User: What surface does this nanobody cover on its target, a ferritin-like domain-containing protein from Acidobacteriota?

Target sequence: MSQQPAESAESLNTLLRAELAAVVAYQRALRSLDGRLDDDSEQVVGFAAGHQQSVAALQGCIRTLGGVPAARPGTPWSSFILLRDELSVQQLLDAEECGLADYEASLPSFDGEVRELVELELIPRQRQHVTALSRILIDICGV

Starting nanobody: QVQLVESGGGLVQPGRSLRLSCAASGYTFRIPSMAWYRQAPGKQRELVASIYSYAPTIYADSVKGRFTISRDNGKNTVYLQMNSLKPEDTAVYYCNVNGSDYWGQGTQVTVSS

Advisor: It covers a helical surface that mixes glutamates and glutamines with small residues and leucines. In the starting model, the binder's CDR1 lies by target E116 and L120, CDR2 by Q53, A56, A57 and G60, and CDR3 by P124, R125 and Q128. Numbering runs sequentially along each chain, with no antibody scheme. All structures and binding effects here are computed, and only experiments could confirm them.

User: How does the binder substitution R30L affect predicted binding strength?

Advisor: It decreases. In CDR1, R30 hydrogen bonds to target E116 through its backbone, whereas the leucine design has no reliable pose. Leucine could make the same backbone bond, so that contact does not explain the decline, though losing a positive charge near glutamates may matter. The starting design remains the current lead.

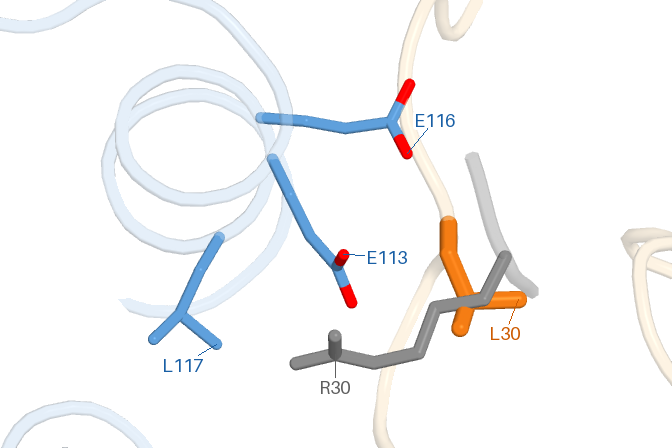
R30L is laid onto the earlier pose beside target E113, E116 and L117, with the old side chain gray, the new one orange and target residues blue. Throughout, dashed lines are the polar contacts of just the one model drawn; only those that persist from model to model count as bonds in the text.

User: Is the binder improved by P32H?

Advisor: It appears so, with a large predicted gain. This CDR1 proline only grazes target E121, while histidine hydrogen bonds to E116 and E121 and packs against E116, L117 and L120. Its ring offers both polar nitrogens and a flat face, which plausibly suits a patch of acids and leucines.

The pose also shifts. Binder T28 gains a hydrogen bond to E116, N98 gains one to Q53, and I31 meets E113, while Y27 and F29 lose some packing. This design becomes the current lead.

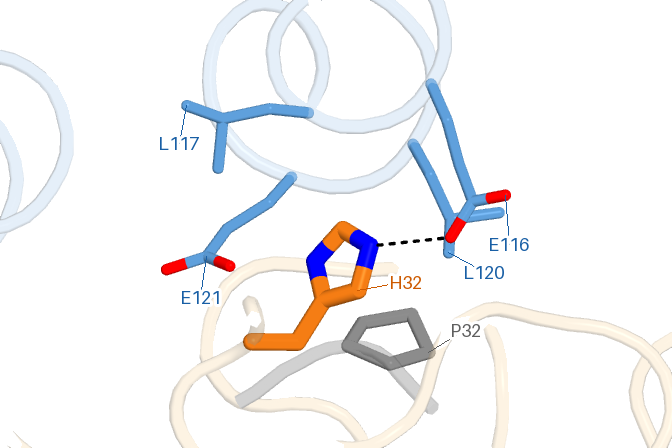
P32H is shown with target E116, L117, L120 and E121.

User: Briefly, what is expected of Y54E?

Advisor: It improves predicted binding. The CDR2 tyrosine rests on target G60, but the glutamate has no lasting contact with the target. Nearby, binder I58 picks up packing on A49. Removing the bulky ring may let the loop settle better, although the contacts give no direct role to the new charge. Y54E joins P32H in the current lead.

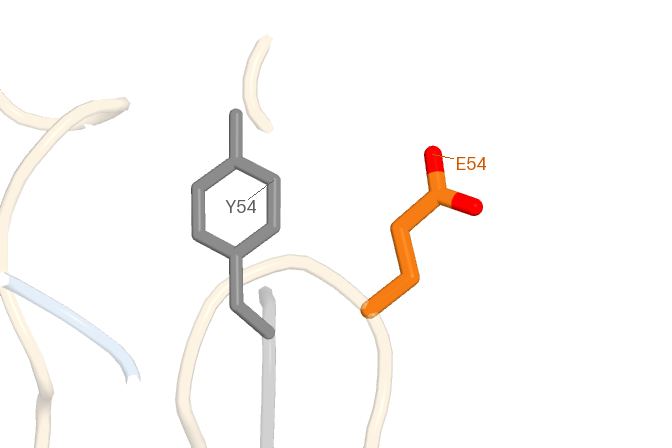
Y54E is shown with the old binder laid onto the new pose and no target residue close enough to draw.

User: Does N98K make the binder stickier?

Advisor: No, it is predicted to be far less sticky. In CDR3, N98 hydrogen bonds to target Q53 and, through its backbone, to R125. With lysine, the binder cannot be placed with confidence. A long, positively charged side chain may be unwelcome so close to R125. The current lead keeps N98.

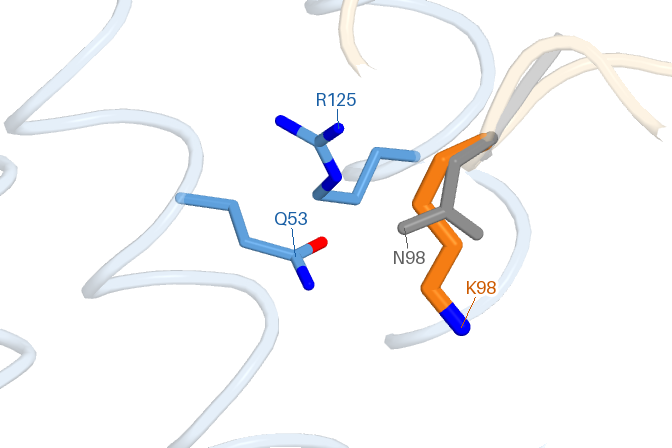
N98K is shown with target Q53 and R125.

User: After H32P, how well does it bind?

Advisor: Far less well than before, by prediction. Restoring proline removes the ring that bonds to target E116 and E121 and lies against L117 and L120, and no dependable pose remains. This suggests that the histidine still matters with E54 present, and the current lead retains it.

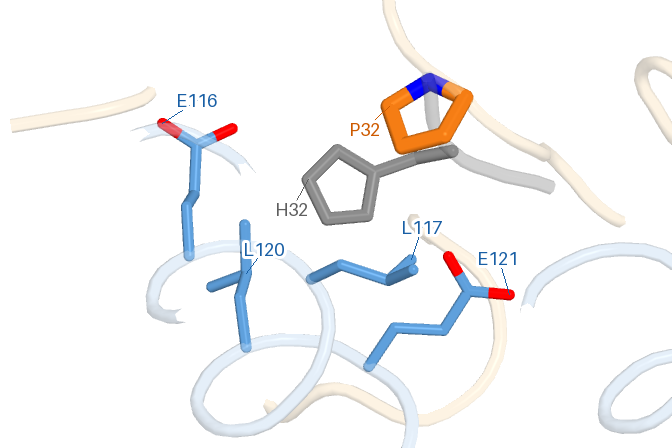
H32P is laid onto the earlier pose beside target E116, L117, L120 and E121.

User: What is the impact of T28H on binding strength?

Advisor: Predicted strength decreases. T28 in CDR1 hydrogen bonds to target E116 through both backbone and side chain. Histidine keeps those bonds and adds packing on E113 and E116, while binder I58 moves from A49 to Q53. These contacts do not clearly explain the loss, and they show that touching more of the target need not help. Threonine stays.

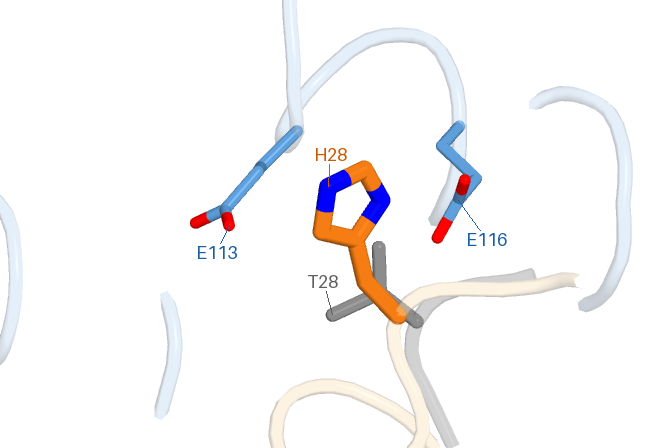
T28H is shown with target E113 and E116.

User: Does S100R improve the binder?

Advisor: It appears not, as modelled binding worsens sharply. The backbone of S100 in CDR3 hydrogen bonds to target Q128. Arginine instead packs on L120 and P124, and that bond disappears. So do the backbone bond between binder G99 and target R125 and the packing of binder Y102 on L120. The long, charged side chain may displace its neighbours without making up for them. The current lead is unchanged.

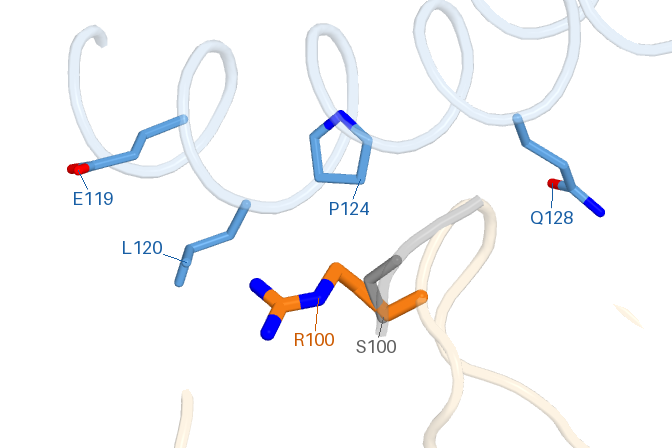
S100R is shown with target E119, L120, P124 and Q128.

User: In short, H32N and binding?

Advisor: It greatly impairs predicted binding, leaving no trustworthy pose. Asparagine can donate hydrogen bonds, but it lacks the ring that histidine sets against target L117 and L120 while reaching E116 and E121. Taken with the proline result, this suggests that the site needs shape and polarity together. H32 stays.

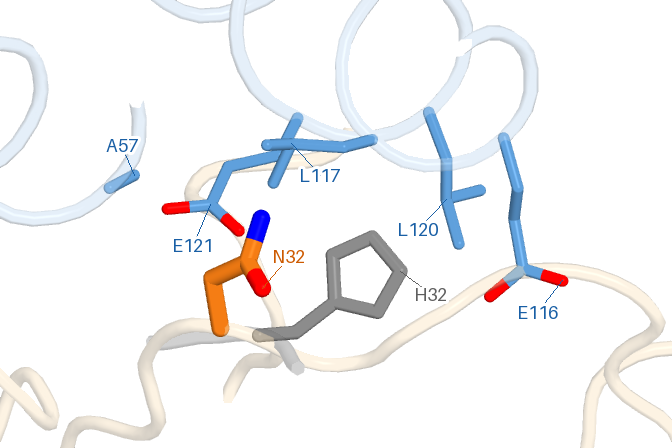
H32N is laid onto the earlier pose beside target A57, E116, L117, L120 and E121.

User: Is the binder stickier with I31Y?

Advisor: No, the prediction makes it much less sticky. I31 in CDR1 packs against target E113, and the tyrosine design has no convincing placement. A large aromatic ring may fit poorly right beside binder H32. The current lead keeps isoleucine.

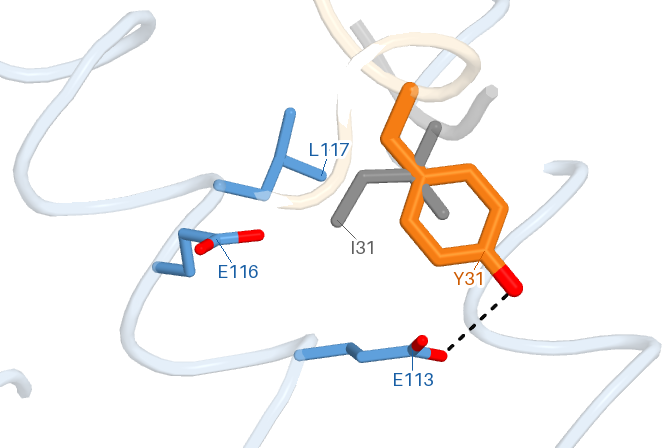
I31Y is shown with target E113, E116 and L117.

User: How well does it bind after I31Q?

Advisor: Probably far less well than before, according to the prediction. Glutamine could in principle hydrogen bond to target E113, where isoleucine simply packs, yet the pose again becomes uncertain. Since both an aromatic and a flexible polar replacement fare badly, the position seems to prefer a compact, nonpolar side chain. I31 is retained.

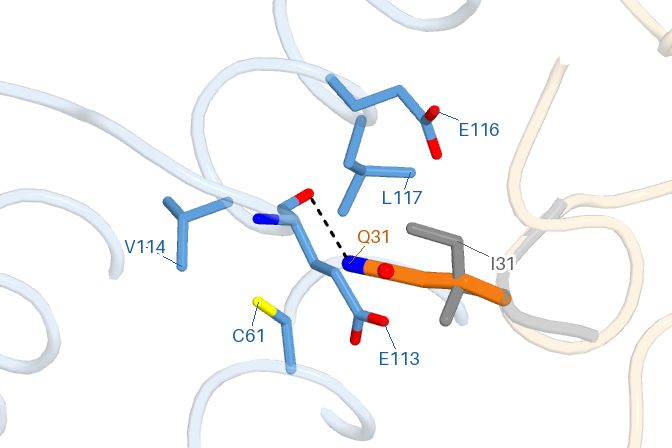
I31Q is shown with target C61, E113, V114, E116 and L117.

User: What does R30G do to binding strength?

Advisor: Computed strength falls steeply. In the current lead, R30 forms a salt bridge with target E113, while glycine makes no stable contact and may also loosen the loop. Leucine and glycine both remove the positive charge, so its value beside this acidic patch is a reasonable inference. Arginine stays.

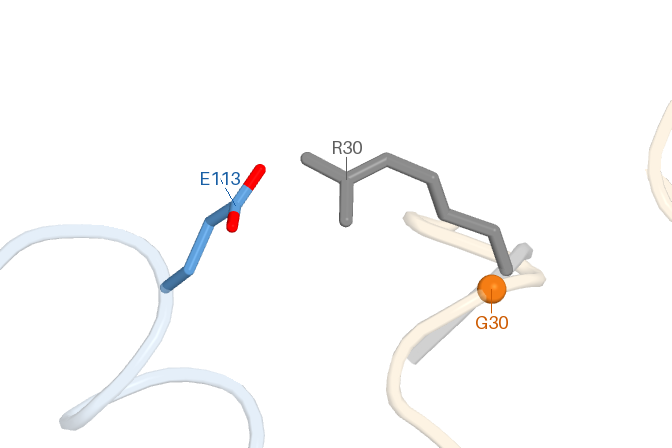
R30G is shown with target E113.

User: Is N98H an improvement?

Advisor: It appears so, as predicted binding strengthens. Histidine keeps the backbone bond to target R125 and trades asparagine's hydrogen bond with Q53 for packing on A49 and Q53. Binder S50 and I58 also pack on Q53, though Y27 leaves L120 and framework E46 comes near the like-charged target E42. Shorter than lysine and mostly neutral, histidine may fill this space without repelling R125. N98H is carried into the current lead.

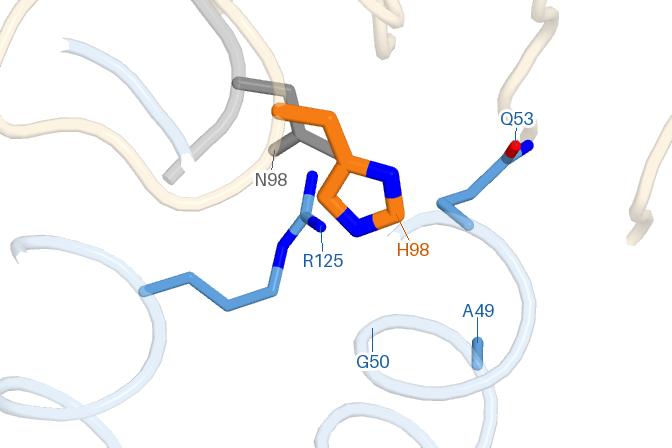
N98H is shown with target A49, G50, Q53 and R125.

User: Briefly, I51L and binding?

Advisor: It has essentially no predicted effect. Isoleucine and leucine at this CDR2 position both just brush target Q53, so exchanging these similar side chains changes little at the interface. The current lead keeps I51.

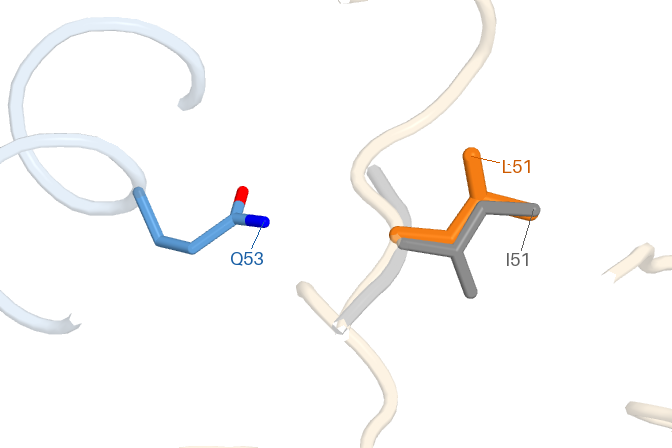
I51L is shown with target Q53.

User: Does S100T make it stickier?

Advisor: Yes, it is predicted to be stickier. Serine here packs on target L120 and bonds through its backbone to Q128, whereas threonine packs on E121 and P124. Binder V97 moves from L120 to E121, P56 gains packing on A56, and G99 loses its backbone bonds to R125 and Q128.

The added methyl group may give a snug fit without arginine's bulk. Both substitutions lose the G99 bond to R125, so that loss alone cannot explain arginine's result. S100T enters the current lead.

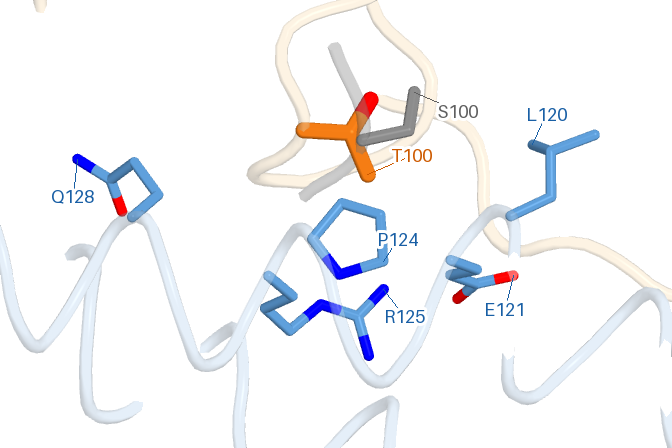
S100T is shown with target L120, E121, P124, R125 and Q128.

User: And after G99S, how well does it bind?

Advisor: Much less well than before, the model predicts. G99 in CDR3 makes only glancing contact with target P124, R125 and Q128. Serine packs on R125, but binder P56 loses its contact with A56. The loop may need glycine's small size or backbone freedom, though the contacts leave this unsettled. Glycine stays.

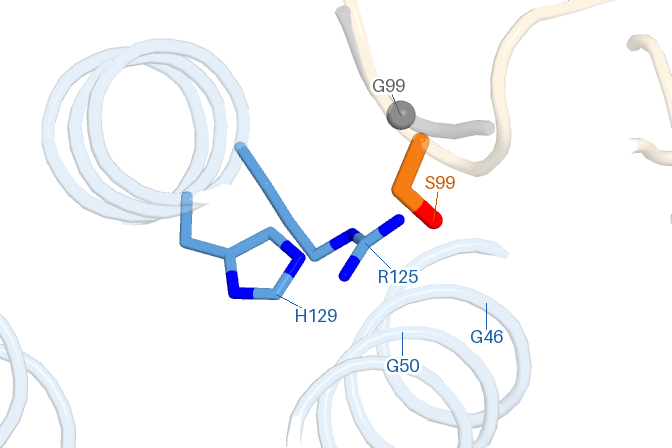
G99S is shown with target G46, G50, R125 and H129.

User: Which design comes out best overall?

Advisor: The one carrying P32H, Y54E, N98H and S100T. It is predicted to bind far better than the starting nanobody, and its interface is modelled with confidence.

Final sequence: QVQLVESGGGLVQPGRSLRLSCAASGYTFRIHSMAWYRQAPGKQRELVASIYSEAPTIYADSVKGRFTISRDNGKNTVYLQMNSLKPEDTAVYYCNVHGTDYWGQGTQVTVSS

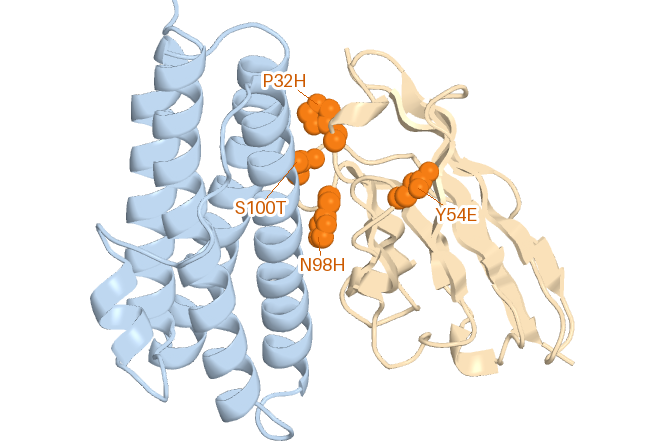
The final complex is shown with the target pale blue, the binder pale orange and the side chains that differ from the start as orange spheres.

User: What does this target want from a binder?

Advisor: The predictions favor a CDR1 matched to the target's patch of E113, E116, L117, L120 and E121. Histidine at binder position 32 is central, hydrogen bonding to the acids while packing on the leucines. Around it, they favor threonine at 28 for bonding to E116, arginine at 30 for the salt bridge to E113, and compact, nonpolar isoleucine at 31.

In CDR3, they favor histidine at 98 against target A49 and Q53, glycine at 99, and small, branched threonine at 100 against E121 and P124. CDR2 covers the stretch from A49 to A57 through binder S50, Y52, P56 and I58, whose contacts are modelled but not tested by substitution. Glutamate is preferred to tyrosine at 54 despite making no steady contact, and 51 accepts isoleucine or leucine.

The predictions argue against long, positive side chains at 98 and 100, histidine at 28, tyrosine or glutamine at 31, serine at 99, and giving up R30 or H32.